Antibody Fv variants against a bacterial MobA-like NTP transferase domain-containing protein

Target sequence: MTNIPHVLLAAGNSTRMGQPKQLLRWSNKSLIQFQVETILPTTEKLYVILGAYAELIQPLLKNYEVELIQFDEWEKGMGNSLAYGIQQILYSNPTIEGILISLIDQPLVATSHYLNMRATFKKGNNQIIASESGFGWSGVPALFDSYYFDELQKLSGEGGAKLILKKNEADSILINAGNTLIDMDTPEVYRKLLKKFSPQS

Starting Fv: VH: QLQLQESGPGLVKPSETLTLTCTVSGGLSDNDIRLDVWIRQPPGKGLEWIGHIQLSDKKYYNPSLKSRVTVSVDTSKNQFSLKLNSVAATDTALYYCARLTVDENGKQTTIWGQGTLVTVSS VL: QSALTQPASVSGSPGQSITISCTGTSSDVGSGNSVSWYQQHPGKAPELMIYKVSNRPSGVSDRFSGSKSGNTASLTISGLQAEDEADYYCSSISSDIILVFGGGTKLTVL

Predicted structure:
Amino acid sequence: MTNIPHVLLAAGNSTRMGQPKQLLRWSNKSLIQFQVETILPTTEKLYVILGAYAELIQPLLKNYEVELIQFDEWEKGMGNSLAYGIQQILYSNPTIEGILISLIDQPLVATSHYLNMRATFKKGNNQIIASESGFGWSGVPALFDSYYFDELQKLSGEGGAKLILKKNEADSILINAGNTLIDMDTPEVYRKLLKKFSPQS
Amino acid sequence: QLQLQESGPGLVKPSETLTLTCTVSGGLSDNDIRLDVWIRQPPGKGLEWIGHIQLSDKKYYNPSLKSRVTVSVDTSKNQFSLKLNSVAATDTALYYCARLTVDENGKQTTIWGQGTLVTVSS
Amino acid sequence: QSALTQPASVSGSPGQSITISCTGTSSDVGSGNSVSWYQQHPGKAPELMIYKVSNRPSGVSDRFSGSKSGNTASLTISGLQAEDEADYYCSSISSDIILVFGGGTKLTVL
Repeated sequence: MTNIPHVLLAAGNSTRMGQPKQLLRWSNKSLIQFQVETILPTTEKLYVILGAYAELIQPLLKNYEVELIQFDEWEKGMGNSLAYGIQQILYSNPTIEGILISLIDQPLVATSHYLNMRATFKKGNNQIIASESGFGWSGVPALFDSYYFDELQKLSGEGGAKLILKKNEADSILINAGNTLIDMDTPEVYRKLLKKFSPQS
Repeated sequence: QLQLQESGPGLVKPSETLTLTCTVSGGLSDNDIRLDVWIRQPPGKGLEWIGHIQLSDKKYYNPSLKSRVTVSVDTSKNQFSLKLNSVAATDTALYYCARLTVDENGKQTTIWGQGTLVTVSS
Repeated sequence: QSALTQPASVSGSPGQSITISCTGTSSDVGSGNSVSWYQQHPGKAPELMIYKVSNRPSGVSDRFSGSKSGNTASLTISGLQAEDEADYYCSSISSDIILVFGGGTKLTVL
């Protein structure tokens, strides 16, 4: 149970947002700080993969118990950033039994969802615990058994862990995340979600 | 009530570009997640998904049409559109727009437009 | 040809139960719980009957039920009525968020 780190992918440059997504204001702090605070109660070890805005983000995370992994080649895609981070983690921690992967792009995922995923996981059974959307498709956040680590280290391109999830979907265990899996990729979506999530009283 | 209405040409010449617009009226909540979808049905045949747009502005396309298709949204007009390049006779079909939504309780609603027939002929 | 496989036709008599199958792959029907069923009467737009495998929208009779096992989903219509005569399409959303339709099943009520 305790040897399952959480990996938060936050390496991209936020092209469609037009500004660093990680730094957007969210509930009295930056989005990345909010996400770190949401995740920390669920895990003993949290890794944050940085890229495009690493120098701007690092000071914001100084006082949190997180490990930062910087990937300078983040332009190669989400798969490359994730593969690099997983390689660094596994090199330093060869006894890890699983890895829970989430994205900065999904600001509404709650602490309880991550706890439910962890409570469902049984190490050594080749499990993938995936999140189920409001329409019923599955995806990230996802928890991967160590069985998948070789494949995770070989990811490349834009898709992230999609191929591994797709290849193993018949055997994946789903935890319903409902409407919390909405991606926040544009200023329009950010404004809509900010109004809903944090109406000023 | 939420209503969808397709608009665009009924006749398009081969090799030209088909542009269709779906106008959404009614609609109640910004809180629901949604897919804005284009589907077609050739005469006497089944339903074929063309592409869709998520609330997050992510766009997905049928791989068989991906090189020729673009979908877009205009939130100020409450519209979403389909552009299909280089049409051929095999693109003759009844074209539907649809909106799939899921509320906070997980209940799905699916509303279809009435459909608009597009014939590709010289 | 990424269509889901449905029988071309199914028939039944009033009052009977019938089942329509929808077979896909591990990446669509076998992935998640995104299977939907649509009813289409001649000359009309499709109408949602079942979503997320087994849920009924408001207004849909409890004679309609859905299930899946592995890569195959099923729509069951009990107490068959004349107005159930229509075309039925299954659909699924893959983990790549690709929407796939079945080829359709013509239900005839004898």

The target is a bacterial MobA-like NTP transferase domain-containing protein, possibly a single domain of it. Antibody residues carry the prefix H: (heavy chain) or L: (light chain), and target residues carry none. Numbering is sequential along each chain and follows no antibody scheme. All structures and outcomes here are computed, and none was measured experimentally.

The site centres on G134 to W137, where a target loop runs into a strand. In the starting model, H:I33, H:L35, H:L100, H:V102 and H:Q108 surround F135, while L:I93 and L:I97 lie against W137. Around this aromatic patch the surface is largely polar. The CDR-H3 backbone hydrogen-bonds to N179, H:K58 forms salt bridges with D183 and D185, and CDR-H1 approaches the helical K192 and K196. The light chain hydrogen-bonds to E132, G136 and E169, and L:D96 pairs with K166. Each design is made from, and compared with, the best so far, called the incumbent.

Design 1, H:S56→D/H:V102→S, is predicted to be tolerated, with no clear change. H:D56 adds contact with I182 and a hydrogen bond to the D183 backbone, but brings its negative charge near that aspartate. H:S102 hydrogen-bonds to the G134 backbone, while the bonds from the CDR-H3 backbone to N179 disappear. These effects may cancel, and the starting Fv remains the incumbent.

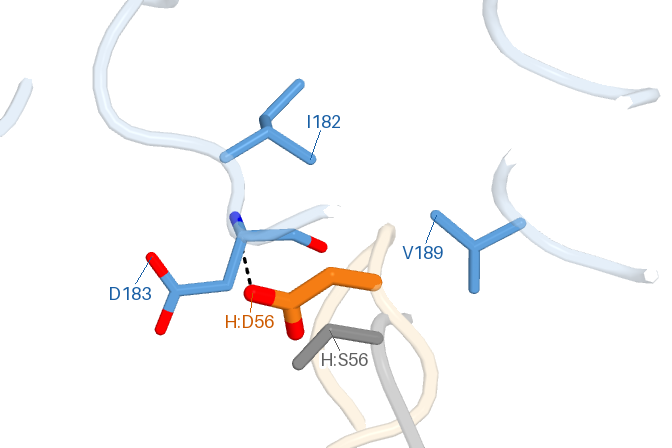
H:S56→D beside I182, D183 and V189, with the old side chain gray, the new one orange and target residues blue. Dashes in these pictures mark polar contacts in a single prediction; the text goes by what most predictions agree on, which may be fewer bonds.

Design 2, H:N31→D/H:Q54→R, gives a large predicted loss. In the incumbent, H:N31 rests against K196 and bonds to it through its backbone, and H:Q54 only grazes W137 and D183. The variant cannot be placed reliably on the target, so its contacts offer no explanation and neither mutation can be singled out.

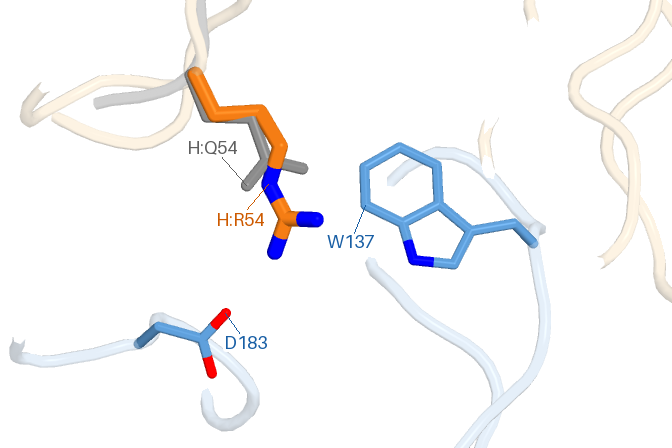
H:Q54→R near W137 and D183, with the variant superimposed on the incumbent's pose.

Design 3, H:R34→Y/H:T101→I, is predicted to be advantageous. H:R34 in CDR-H1 holds a positive charge close to K192, whereas the neutral tyrosine just brushes K192 and F135. Position H:101 makes only marginal contact with F135 as either residue, and H:N31 loses its hold on K196. Relief of charge repulsion is a plausible cause, although the mutations are not tested separately. Both pass into the new incumbent.

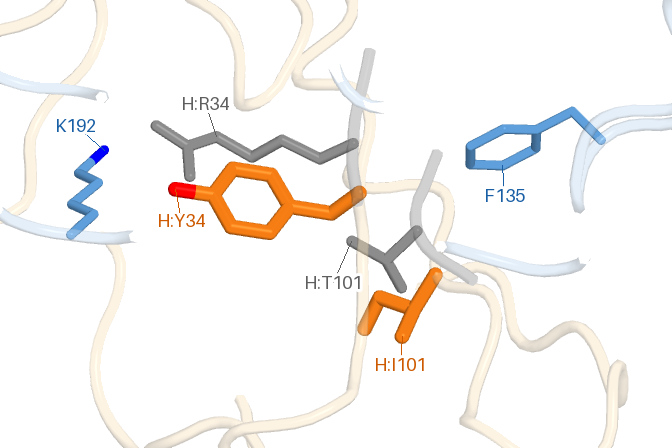
H:R34→Y/H:T101→I with F135 and K192.

For design 4, H:D103→R/H:Q108→Y, the prediction is a loss. In CDR-H3, H:D103 lightly touches N179, and the arginine finds no lasting partner. H:Y108 stays against F135 and adds a hydrogen bond to its backbone, but H:L100 loses F135 and H:L55 loses I182. The larger ring may gain its bond at the expense of existing hydrophobic packing.

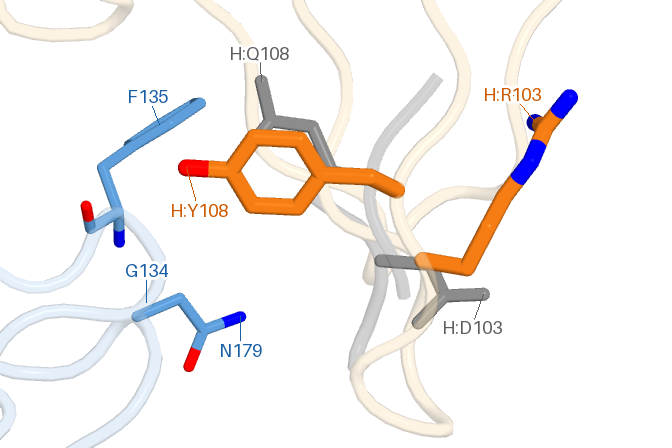
H:D103→R/H:Q108→Y with G134, F135 and N179.

Design 5, L:D96→Y, is predicted to be severely damaging. Both side chains lie against K166 from CDR-L3, but only aspartate forms a salt bridge with it. Because this mutation stands alone, it suggests that the charge pair matters and that aromatic contact with the lysine is a poor substitute.

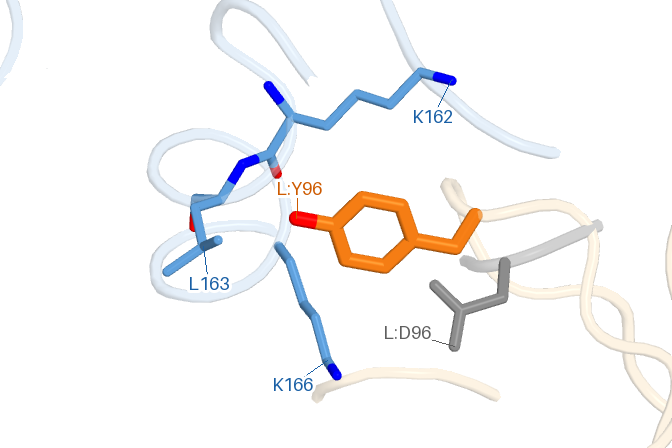
L:D96→Y with K162, L163 and K166.

Design 6, H:L55→F/L:N33→Y, brings a predicted loss. H:L55 in CDR-H2 contacts I182, and phenylalanine extends this to V189, K192, L193 and K196. In CDR-L1, the tyrosine leans on E132 but lacks the main-chain hydrogen bond between L:N33 and G136. H:L100 and H:Q108 also part from F135. Wider coverage of the helix apparently fails to offset a looser hold on the central segment.

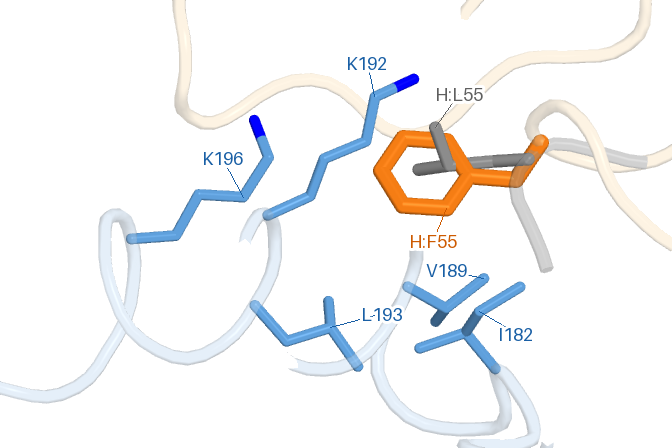
H:L55→F with I182, V189, K192, L193 and K196.

Design 7, H:V102→S/L:S95→N, is predicted to be strongly damaging. The incumbent's H:V102 covers G134 and F135 and bonds through its backbone to N179, while L:S95 hydrogen-bonds to E169. No dependable model of the new complex emerges. Since H:V102→S is tolerated within design 1, suspicion falls on L:S95→N, though the backgrounds differ.

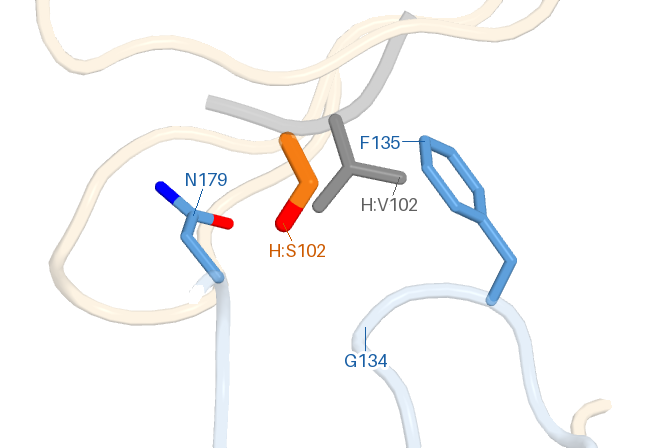
H:V102→S with G134, F135 and N179.

With L:N33→S/L:S34→R, design 8 shows a predicted loss. L:S34 simply rests on G136, whereas the arginine also hydrogen-bonds to the G136 backbone and S138 and forms a salt bridge with E169. However, position L:33 exchanges its main-chain bond with G136 for one with E132, L:S31 loses its bond to E169, and H:V102 loses its bond to N179. The new polar contacts seem to be worth less than those they displace.

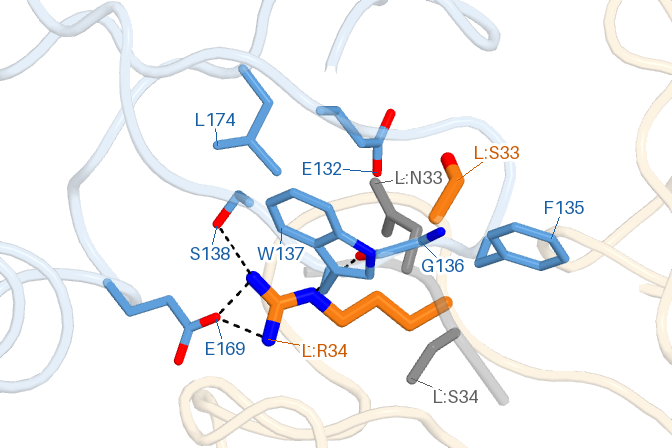
L:N33→S/L:S34→R among target residues including E132, G136, S138 and E169.

Design 9, H:I33→D/H:G106→N, yields a predicted gain. H:I33 contacts F135 and N179, and the aspartate contacts F135 and I182. H:G106 has no persistent partner, while the asparagine skims G134, N176, G178 and N179. H:N31 also regains its backbone bond to K196. An acidic CDR-H1 may suit the nearby lysine-rich helix, but H:D33 forms no salt bridge and the contacts do not show which mutation is responsible. This design becomes the incumbent.

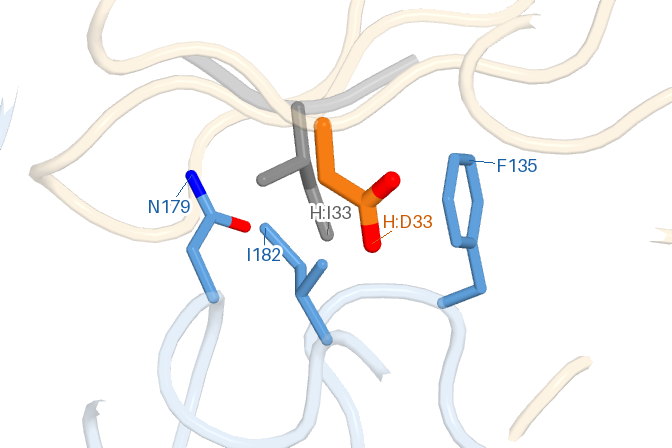
H:I33→D with F135, N179 and I182.

Design 10 carries H:V102→S alone and is predicted to be advantageous. Serine keeps valine's contacts with G134 and F135 and its backbone bond to N179, and the hydroxyl adds its own hydrogen bond to N179. That bond probably explains the gain. It is absent in design 1, so the benefit appears to depend on the surrounding residues. The mutation is carried forward.

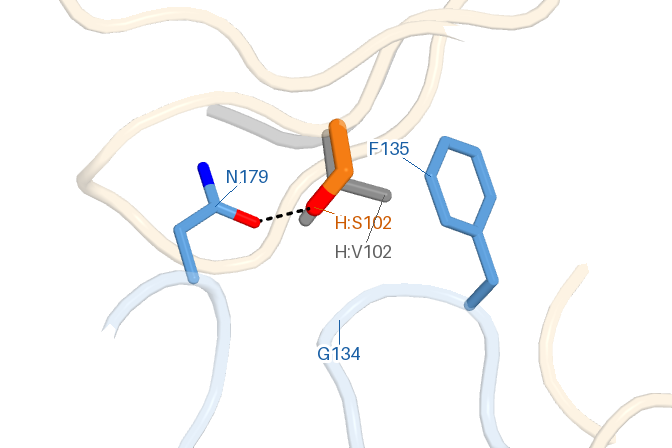
H:V102→S beside G134, F135 and N179.

In design 11, L:S34→F/L:S95→T produces a large predicted loss. Threonine preserves the hydrogen bond to E169, and phenylalanine spreads from the serine's G136 contact onto E132, G134 and F135. Meanwhile H:S102 and H:D103 lose their hydrogen bonds to N179. As in design 8, a bulky residue at L:34 coincides with lost bonding between CDR-H3 and N179, suggesting that it disturbs the seating of the central loop, although neither design isolates it.

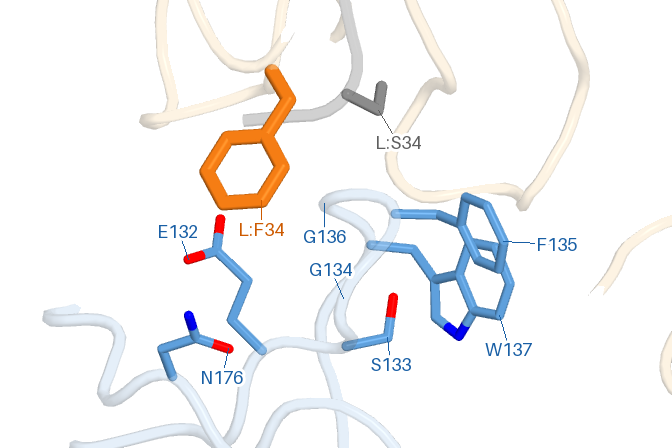
L:S34→F with the segment E132 to W137 and N176.

Design 12, H:S102→N/L:S26→I, is predicted to be essentially neutral. Asparagine reproduces the serine's contacts, including the hydrogen bonds to N179. L:S26 scarcely reaches E169, whereas isoleucine settles against E169 and A170. That addition may be balanced by the loss of hydrogen bonds from L:S31 to E169 and from L:N33 to E132 and G136. The incumbent is retained.

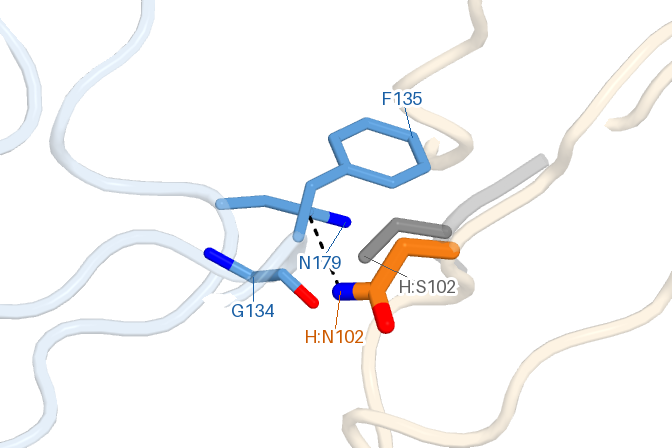
H:S102→N with G134, F135 and N179.

Design 13, H:D33→I/H:K58→H, is predicted to be highly damaging. Histidine stays against D183 and hydrogen-bonds to D185, but it is mostly uncharged at neutral pH and does not keep the lysine's salt bridges to these aspartates. Restoring isoleucine at H:33 removes an I182 contact, and the salt bridges from H:D57 to R16 and from L:K52 to E132 also vanish. Lost charge pairing is a likely cause, though the reversion may contribute.

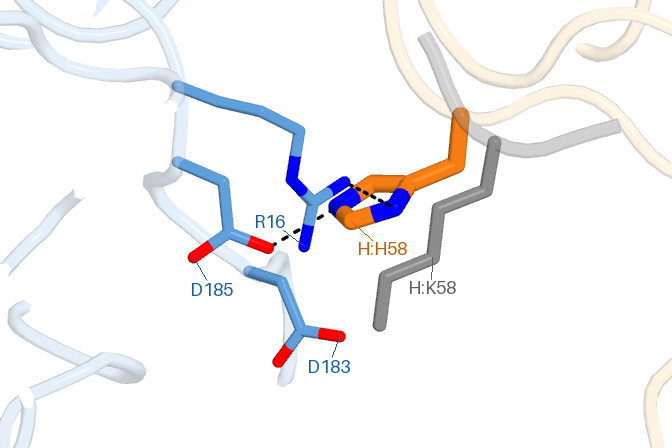
H:K58→H with R16, D183 and D185.

Design 14, H:D33→E, results in a predicted loss. Glutamate retains the charge and the contacts with F135 and N179 but no longer touches I182, while H:L100 gains contact with F135. Negative charge alone therefore seems insufficient here, and the shorter aspartate probably fits better.

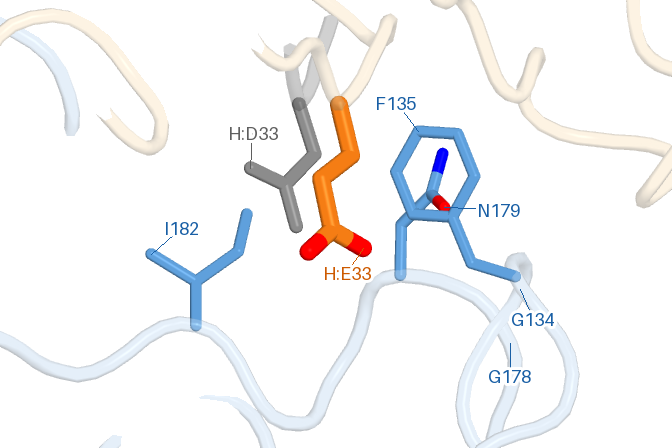
H:D33→E with G134, F135, G178, N179 and I182.

The best design overall is design 10, which combines H:I33→D/H:R34→Y/H:T101→I/H:V102→S/H:G106→N with an unchanged light chain. It represents a large predicted gain over the starting Fv, and its interface is modelled with confidence.

Final Fv: VH: QLQLQESGPGLVKPSETLTLTCTVSGGLSDNDDYLDVWIRQPPGKGLEWIGHIQLSDKKYYNPSLKSRVTVSVDTSKNQFSLKLNSVAATDTALYYCARLISDENNKQTTIWGQGTLVTVSS VL: QSALTQPASVSGSPGQSITISCTGTSSDVGSGNSVSWYQQHPGKAPELMIYKVSNRPSGVSDRFSGSKSGNTASLTISGLQAEDEADYYCSSISSDIILVFGGGTKLTVL

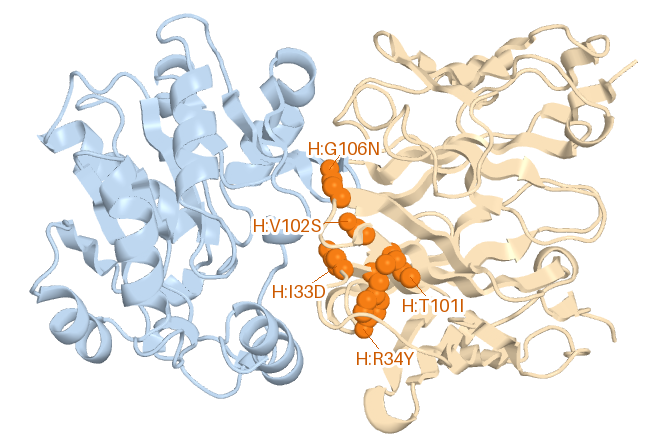
The final complex, with the target pale blue, the Fv pale orange and side chains that differ from the start shown as orange spheres.

The predictions favor a binder that covers the target's aromatic patch and matches the charges around it. In the final model, H:L35, L:I93 and L:I97 supply aliphatic contact to the F135 and W137 patch, and H:L55 lies against I182, V189 and K192. The best-supported charge pair is an aspartate at L:96 opposite K166, followed by a lysine at H:58 opposite D183 and D185. Beside F135, the preference is for aspartate over glutamate at H:33 and for a compact polar residue at H:102, serine or perhaps asparagine, that can hydrogen-bond to N179. Tyrosine at H:34, isoleucine at H:101 and asparagine at H:106 are favored only as members of paired mutations. On similarly paired evidence, the light chain does best with asparagine at L:33 and serine at L:34 against G136, and with serine at L:95 facing E169.

The predictions argue against removing those salt bridges, placing positive charge near K192, or adding bulk beside the central loop at L:33, L:34 or H:108. Designs with larger side chains repeatedly make new contacts yet give predicted losses when established contacts with F135, G136 or N179 give way.